# An Arginine-Rich Nanobody on an Acidic, Aromatic Face

## The target and its site

The target is an ABM domain-containing protein from the Myxococcota, and the sequence shown may be only one domain of it. The structures and outcomes below were all computed, not measured: the effects described are what a structure prediction model expects, and real binding may differ.

Target sequence: MANMVIAVYRPREGHEARLLEVVREHVPALRRLGLATARPPVVLRAKDGSLLEIFEWVSAEAVEKAHHHPEVQKLWARFEEVCEWTPLGALEEAKVPFSHFDLVEF

The binder is a nanobody, a single antibody domain that reaches its target through three loops, CDR1, CDR2 and CDR3. Residues are numbered sequentially along each chain.

Starting binder sequence: QVQLQESGGGLVQAGGSLRLSCVASGRISSSDNMVWFRQAPGKERKFVAAIRRRRTRYAESVKGRFTISRDNAKNTVHLQMNSLKPEDTAVYYCHSFLPYYPDDYWGKGTQVTVSS

The two are predicted to dock like this:
Amino acid sequence: MANMVIAVYRPREGHEARLLEVVREHVPALRRLGLATARPPVVLRAKDGSLLEIFEWVSAEAVEKAHHHPEVQKLWARFEEVCEWTPLGALEEAKVPFSHFDLVEF
Amino acid sequence: QVQLQESGGGLVQAGGSLRLSCVASGRISSSDNMVWFRQAPGKERKFVAAIRRRRTRYAESVKGRFTISRDNAKNTVHLQMNSLKPEDTAVYYCHSFLPYYPDDYWGKGTQVTVSS
């Protein structure tokens, strides 16, 4: 069963541009590997500089396959170098009813 | 599926040390992101330290004083806290998640109180 995910990446200080590079590559790589659907991802920037990546996994099995895939693991190691995975609820935008974000296009 | 239990908290004088443990009662691996958070009374829960595989991360306020480590054989994560300050007083929580999985797990917390 396909499912949507909202991932939140808080960039480490000085790594904002590098984070953008990793996010640019992420869903295209997952899609190439048959792990994400053809649905285009939506990438948003929050006030604190965090990026939200909204995309669709083809299935719960695809998430497990990603965790064991060497190419995906290498890509996720780049995320670990440049950001922290943070809860959606940690964003100030999550605390108000009509949040605004900047759209990030690649 | 995974239950986390913290231990090792207590009352300690400023400048002292404590070692917290978080034991998992289910399958966790080196791929799990294991995180310590803390929550002072009336404050929001704040990040302290994390470990995944061989990578460790620390909040600026604890760098050089706290060390996170993992003992995979015992399914346990530790937080060695040295040079404790009254500002470190909080309930310390253990948190586990795998990236992009929806499920995450929290322990019940262990109280650390640092007196001056």

The site on the target combines two kinds of surface. One is acidic, with E80 and E81 on a helix, E84 on a strand and E64 on another helix. The other is aromatic and greasy, formed by F55, W57, W76, W85, A7 and V63, with H26 and H67 nearby. One basic residue, R12, sits in a loop close to the acidic group.

In the starting model, the binder's CDR2 arginines faced the acidic patch: R52 paired with E80, R55 with E81 and R57 with E84. In CDR3, Y100 entered the aromatic pocket, while F97, P99 and Y101 covered W85, H67 and V63.

## N33D + R57K + Y101D

This mutant changed all three loops. N33, in CDR1, only grazed W85 on the target. R57 formed a salt bridge with E84, although it also lay near the like-charged R12. Y101 rested on V63 and H67.

Binding to the target under N33D + R57K + Y101D was predicted to be impaired, so the starting design remained the best design so far. K57 kept only a marginal contact with E84, and D101 sat near E64, another acid. Repulsion between those two acids probably contributed, but the three edits cannot be separated.

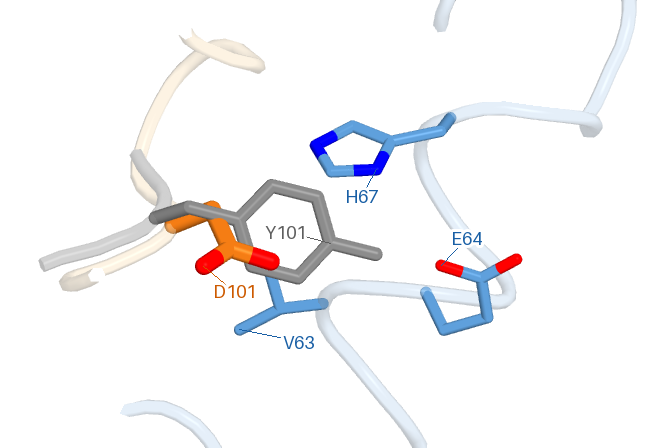
Close-up of Y101D with target residues V63, E64 and H67; the old side chain is gray, the new one orange and the target's residues blue. Throughout, dashed lines are the polar contacts of just the one model drawn; the discussion ignores those that don't recur across predictions.

## R53S + F97Y + Y100K

Here R53 had a slight contact with Q73, and F97 lay against W85. Y100 had the richest set of contacts in the interface: A7, H26, F55, W57 and W76, plus a hydrogen bond to Y9.

Computationally, the binder carrying R53S + F97Y + Y100K bound far less favorably than the best design so far, and it was set aside. The model did not settle on a placement for this mutant, so no new contacts can be described. A charged lysine is likely a poor replacement for an aromatic ring in a pocket lined with aromatics.

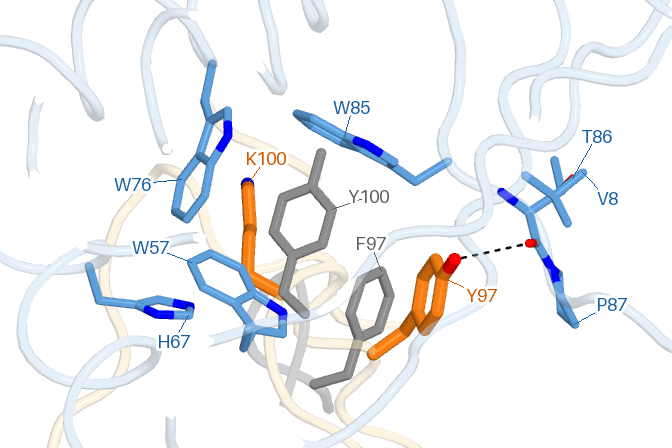
Close-up of Y100K and F97Y, with target residues including W57, H67, W76 and W85.

## R52Q + R53L + Y101A

R52 lay against E80 and formed a salt bridge with it. R53 grazed Q73, and Y101 covered V63 and H67.

After R52Q + R53L + Y101A, the predicted affinity for the target was lower, and the starting design was kept. Q52 made only light contact with E80 and W85, L53 found no stable partner, and A101 hardly reached V63 and H67. The likely reason is a combined loss of charge pairing and aromatic surface, with no way to say which mattered more.

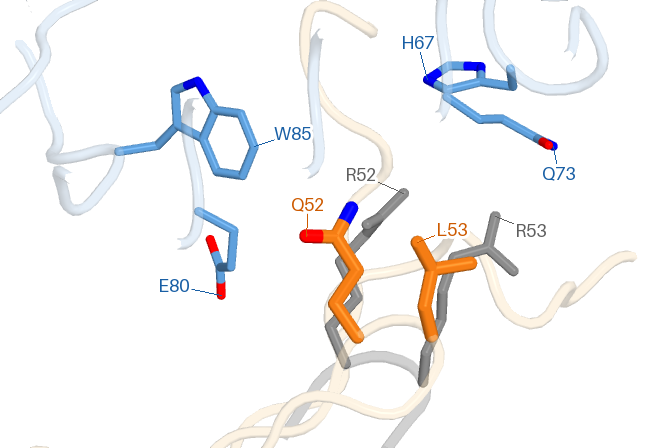
Close-up of R52Q and R53L beside target residues H67, Q73, E80 and W85.

## R52Y + Y100T

This mutant replaced the arginine paired with E80 and the tyrosine buried among A7, H26, F55, W57 and W76.

Relative to the best design so far, R52Y + Y100T was predicted to weaken the association with the target severely, and it was not carried forward. No reliable arrangement of the complex emerged. Threonine is much smaller than tyrosine and has no ring, so it probably left the aromatic pocket poorly filled, though the loss of R52 may have contributed.

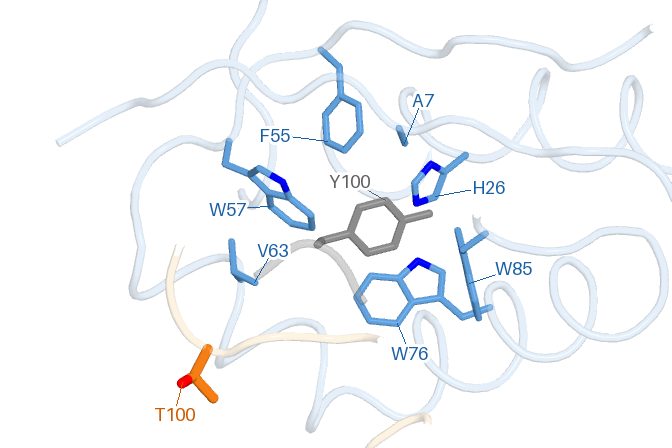
Close-up of Y100T, laid onto the earlier design's pose, with target residues including A7, H26, F55, W57 and W76.

## R53K + F97T + P99K

R53 touched Q73 only lightly, and F97 lay on W85. P99 rested on H67 and W85, while its backbone made a hydrogen bond to H67.

Binding to the target under R53K + F97T + P99K was predicted to be greatly impaired, leaving the starting design in place. The model gave no dependable position for the new side chains. Two nonpolar contacts with W85 had been exchanged for a small polar residue and a charged one, which is a plausible cause.

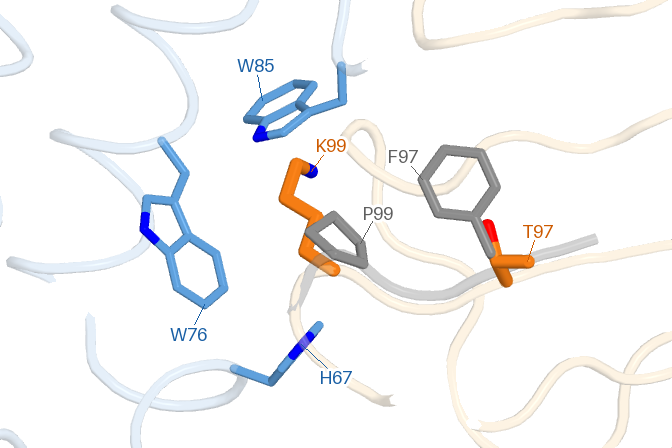
Close-up of P99K and F97T near target residues H67, W76 and W85.

## N33D + Y101R

N33 had its marginal contact with W85, and Y101 its broader one with V63 and H67. One edit introduced an acid, the other a base.

Computationally, the binder carrying N33D + Y101R bound far less favorably than the best design so far, which stayed as it was. The binding arrangement could not be modelled with confidence. An arginine at 101 might have been expected to pair with nearby E64, but the prediction offers no support for that, and the contacts do not explain the size of the loss.

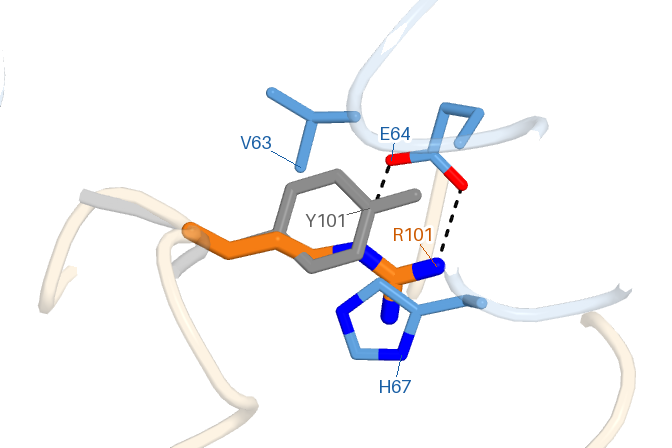
Close-up of Y101R with target residues V63, E64 and H67.

## R57A + Y100D

R57 held E84 through a salt bridge, and Y100 filled the aromatic pocket and hydrogen-bonded to Y9.

After R57A + Y100D, the predicted affinity for the target was far lower, and the mutant was dropped. Again the model reached no trustworthy pose. Placing a charged aspartate among aromatic residues was probably costly, and alanine could not replace the charge pairing with E84.

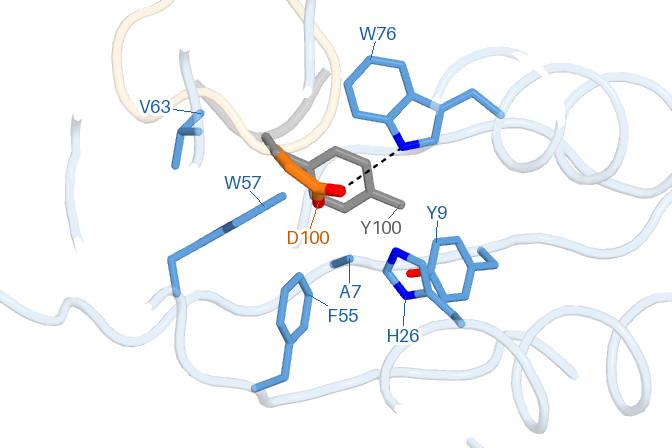
Close-up of Y100D with target residues including A7, Y9, H26, F55, W57 and W76.

## R55Y + F97E + P99L

R55 contacted E80 and paired with E81. F97 lay on W85, and P99 touched both H67 and W85.

Relative to the best design so far, R55Y + F97E + P99L was not predicted to alter the association with the target appreciably, and the starting design was retained. Y55 reached R12, E80 and E81. E97 made no lasting contact, while L99 kept its backbone hydrogen bond to H67 and lay against W76 and W85. Elsewhere, R27 gained a salt bridge with E64 as R52 lost its own with E80. Gains and losses may have balanced.

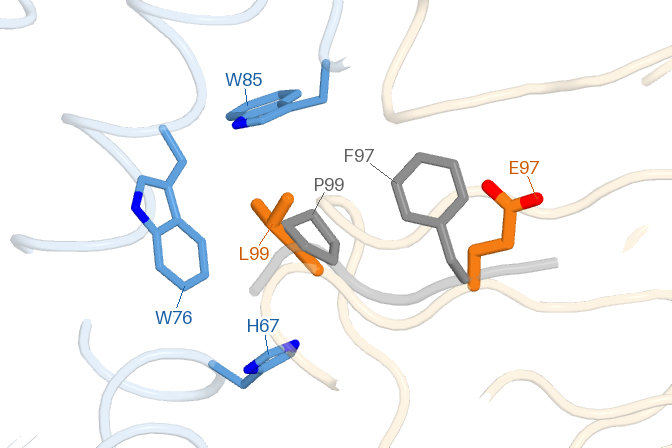
Close-up of P99L and F97E with target residues H67, W76 and W85.

## R57N + Y101G

This mutant altered the partner of E84 and the tyrosine covering V63 and H67.

Binding to the target under R57N + Y101G was predicted to be severely impaired, and the starting design stood. No confident interface was modelled. Glycine has no side chain with which to cover V63 and H67, and asparagine carries no charge to pair with E84; either loss could have contributed.

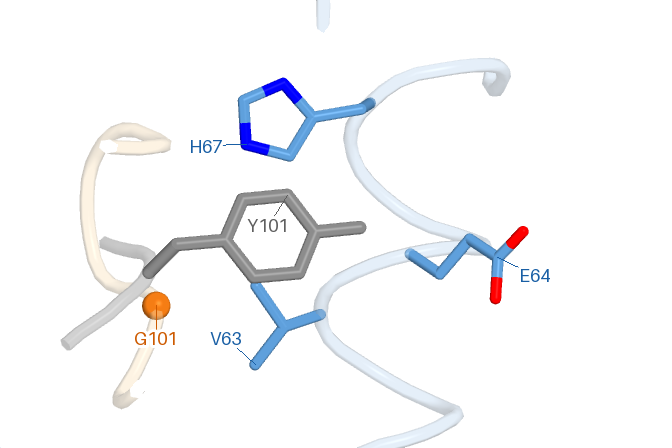
Close-up of Y101G with target residues V63, E64 and H67.

## N33L + Y101I

Both edits introduced branched, nonpolar side chains, one where N33 grazed W85 and one where Y101 covered V63 and H67.

Computationally, the binder carrying N33L + Y101I bound unfavorably compared with the best design so far, so nothing was carried forward. I101 still covered V63 and H67, but L33 had no stable contact. In CDR2, R55 lost its pairing with E81 while R53 gained one with E80. These changes do not clearly account for the result.

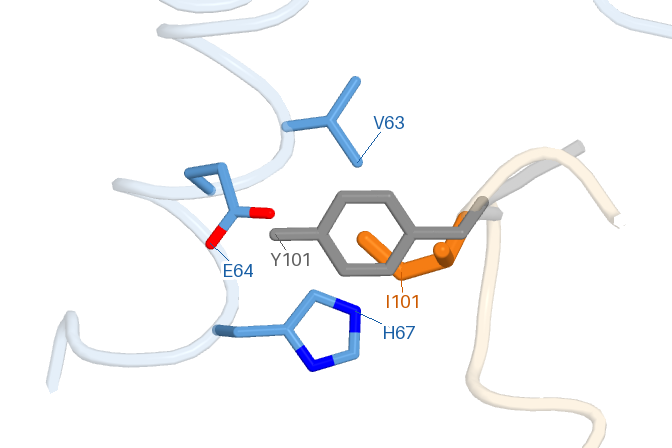
Close-up of Y101I with target residues V63, E64 and H67.

## R57Q + Y101T

R57 again supplied the salt bridge with E84, and Y101 the cover over V63 and H67.

After R57Q + Y101T, the predicted affinity for the target was lower, and the starting design was kept. Q57 only brushed R12, and T101 made slight contact with V63 and H67. The neutral glutamine could not form the former salt bridge, and threonine offered less surface, so both edits may have contributed.

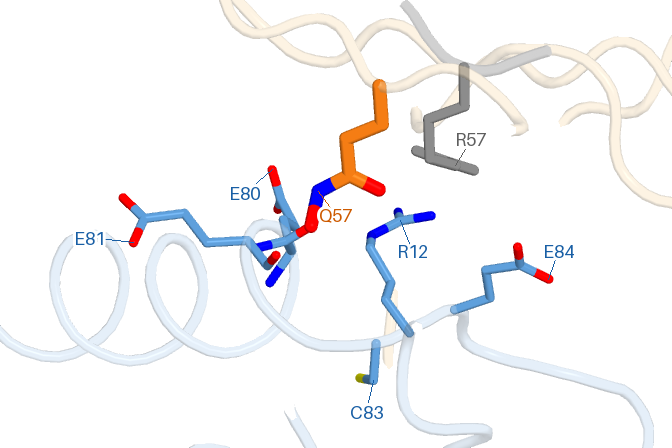
Close-up of R57Q with target residues R12, E80, E81, C83 and E84.

## S31Y + R52Q + R55Y

S31, in CDR1, had no stable contact with the target. R52 paired with E80, and R55 with E81.

Relative to the best design so far, S31Y + R52Q + R55Y was predicted to strengthen the association with the target, and this mutant became the new best. Q52 hydrogen-bonded to the backbone of C83 and lay against W85. Y55 reached R12 and hydrogen-bonded to E81, while R53 took up a salt bridge with E80. Y31 itself still had no settled contact. Polar and aromatic contacts may have compensated for the lost arginines, but the edits were not tested separately.

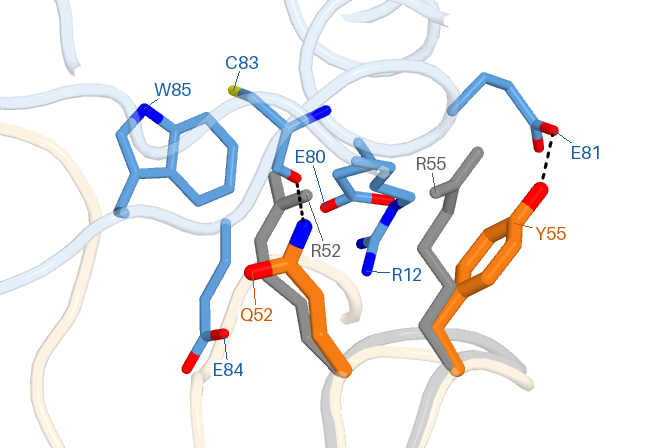
Close-up of R52Q and R55Y, with the old binder laid onto the new pose and target residues including R12, E80, E81 and W85.

## N33S + R53P

In the new background, N33 still only grazed W85, but R53 now formed a salt bridge with E80.

Binding to the target under N33S + R53P was predicted to be impaired, and the best design so far was unchanged. S33 made no stable contact. P53 still touched E80 but, having no charge, could not keep the salt bridge, a likely part of the loss. The hydrogen bonds from Q52 and Y55 also disappeared.

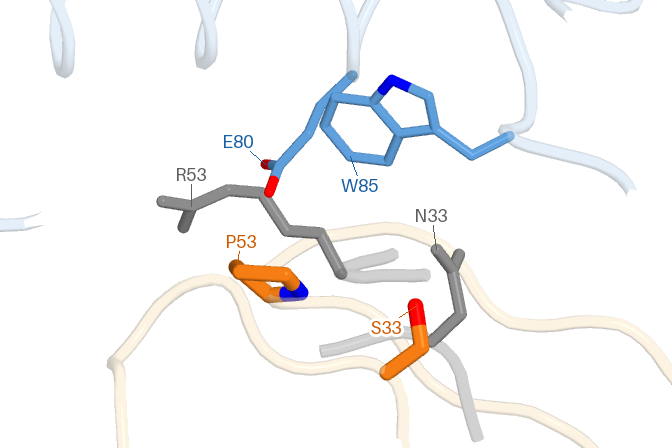
Close-up of R53P and N33S with target residues E80 and W85.

## S29D + L98V

Neither position had much of a role: S29 touched nothing steadily, and L98 made slight contact with H67.

Computationally, the binder carrying S29D + L98V bound favorably compared with the best design so far, and it took over that place. Yet D29 had no settled contact, and V98 met H67 as lightly as leucine had. The direct contacts do not explain the gain.

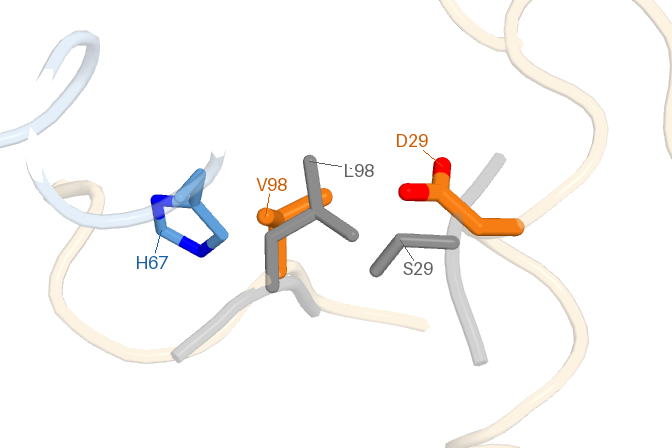
Close-up of L98V and S29D near target residue H67.

## R57N + Y101Q

In this background R57 paired with E84 and lay near R10. Y101 covered V63, E64 and H67 and hydrogen-bonded to E64.

After R57N + Y101Q, the predicted affinity for the target was lower, and the mutant was not kept. N57 replaced the salt bridge with a hydrogen bond to E84. Q101 kept the hydrogen bond to E64 but lost its cover over H67. Losing both a charge and an aromatic ring is a reasonable explanation.

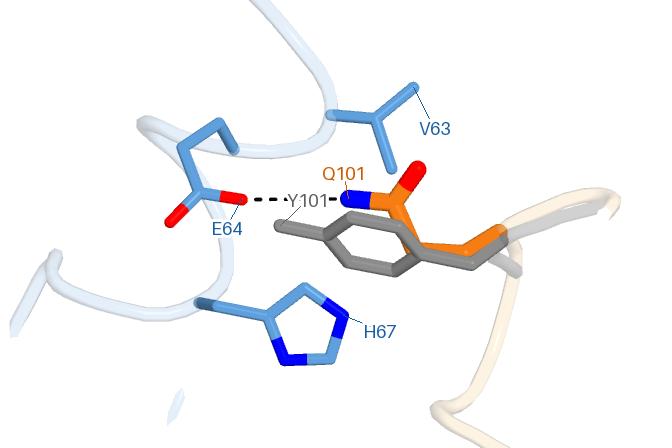
Close-up of Y101Q with target residues V63, E64 and H67.

## D32N + F97W + Y101G

D32 had no stable contact, F97 lay on W85, and Y101 contacted V63, E64 and H67.

Relative to the best design so far, D32N + F97W + Y101G was predicted to weaken the association with the target greatly, and it was discarded. N32 remained without a partner, and W97 still lay on W85. G101 barely met V63, and Q52 lost its hydrogen bond to the backbone of W85. The missing side chain at 101 is the most visible loss, though not an isolated one.

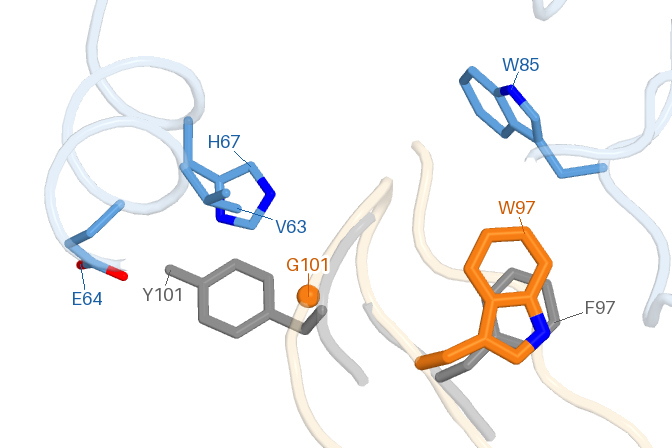
Close-up of Y101G and F97W with target residues V63, E64, H67 and W85.

## A50N + Q52D

A50 made slight contact with E84, and Q52 hydrogen-bonded to the backbone of W85.

Binding to the target under A50N + Q52D was predicted to be impaired, so the best design so far remained. N50 still only grazed E84. D52 gave up the hydrogen bond but formed a salt bridge with R12, and Y100 gained contacts with W85. These apparent gains do not explain the poorer result; an added acid near the target's glutamates may be unwelcome.

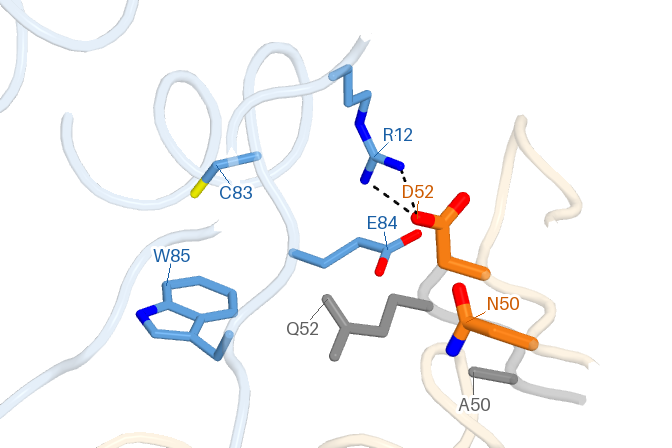
Close-up of Q52D and A50N with target residues R12, C83, E84 and W85.

## D32L + N33I

These neighboring CDR1 edits replaced D32, which had no stable contact, and N33, which grazed W85.

Computationally, the binder carrying D32L + N33I bound far more favorably than the best design so far and replaced it. L32 still touched nothing steadily, but I33 now lay against W85. Y31 reached H67 and W76, and D29 hydrogen-bonded to H67, while Y101 lost its contacts with E64. The nonpolar match between I33 and W85 probably helped, although L32 may also have contributed.

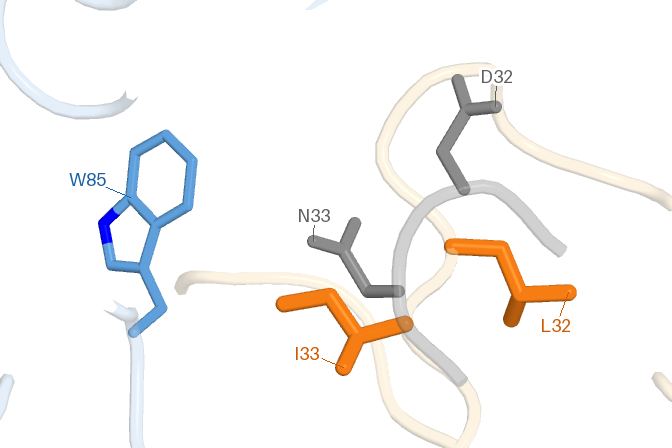
Close-up of N33I and D32L with target residue W85.

## P99V + Y100M

P99 lay on W85, with its backbone hydrogen-bonded to H67. Y100 filled the pocket and hydrogen-bonded to Y9 and W85.

After P99V + Y100M, the predicted affinity for the target was far lower, and the previous design was retained. V99 kept the backbone hydrogen bond and touched W76 and W85. M100 still reached A7, Y9, F55, W57 and W76, but without the hydrogen bonds or the contact with H26. Methionine has neither a hydroxyl nor an aromatic ring, which probably mattered.

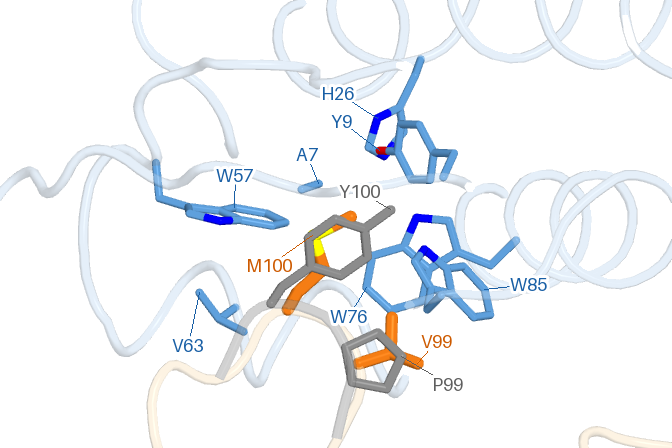
Close-up of Y100M and P99V with target residues including A7, Y9, H26, W57, W76 and W85.

## The design that emerged

The overall best was the mutant that added D32L + N33I to the earlier accepted edits. It differed from the start by S29D, S31Y, D32L, N33I, R52Q, R55Y and L98V, and its predicted binding was far stronger than the starting design's.

Final binder sequence: QVQLQESGGGLVQAGGSLRLSCVASGRIDSYLIMVWFRQAPGKERKFVAAIQRRYTRYAESVKGRFTISRDNAKNTVHLQMNSLKPEDTAVYYCHSFVPYYPDDYWGKGTQVTVSS

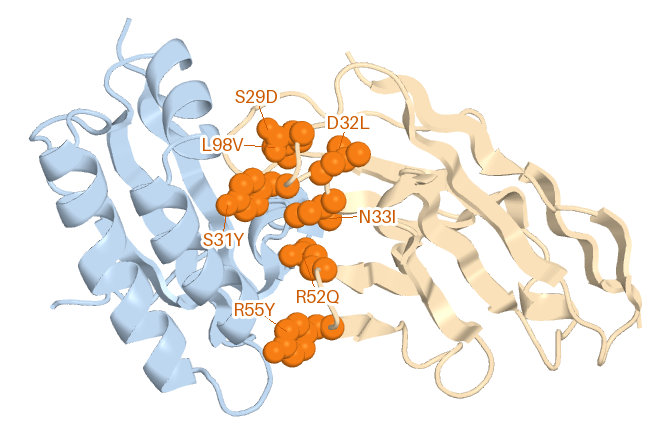
The whole final complex, with the target pale blue, the binder pale orange and the side chains that differ from the start shown as orange spheres.

## What this target wants from a binder

The predictions favor a tyrosine at 100, deep in the pocket formed by A7, H26, F55, W57 and W76. Lysine, threonine, aspartate and methionine all accompanied large losses there, though each came with another edit. They also favor tyrosine at 101, over V63 and H67. Every replacement tried fared worse in company, including isoleucine, which kept those contacts; glycine was present in two large losses.

In CDR2, the acidic patch appears to suit a few well-placed positive charges, not arginine everywhere. R57 facing E84 is worth keeping, since no mutant that altered it improved. R53 became useful once it paired with E80. Positions 52 and 55 tolerated glutamine and tyrosine, which joined in a gain, but glutamine at 52 also appeared in a losing combination, so its value may depend on its surroundings. Aspartate at 52 is best avoided.

In CDR1, isoleucine at 33 suits W85, whereas aspartate, serine and leucine accompanied losses. Tyrosine at 31 made broad contacts in the final model. Near W85, F97 and P99 are sensible to keep: most replacements coincided with large losses, although glutamate at 97 and leucine at 99 were tolerated together alongside R55Y. The benefit of S29D + L98V remains unexplained. Because every mutant combined edits, these are preferences to test one at a time, not settled rules.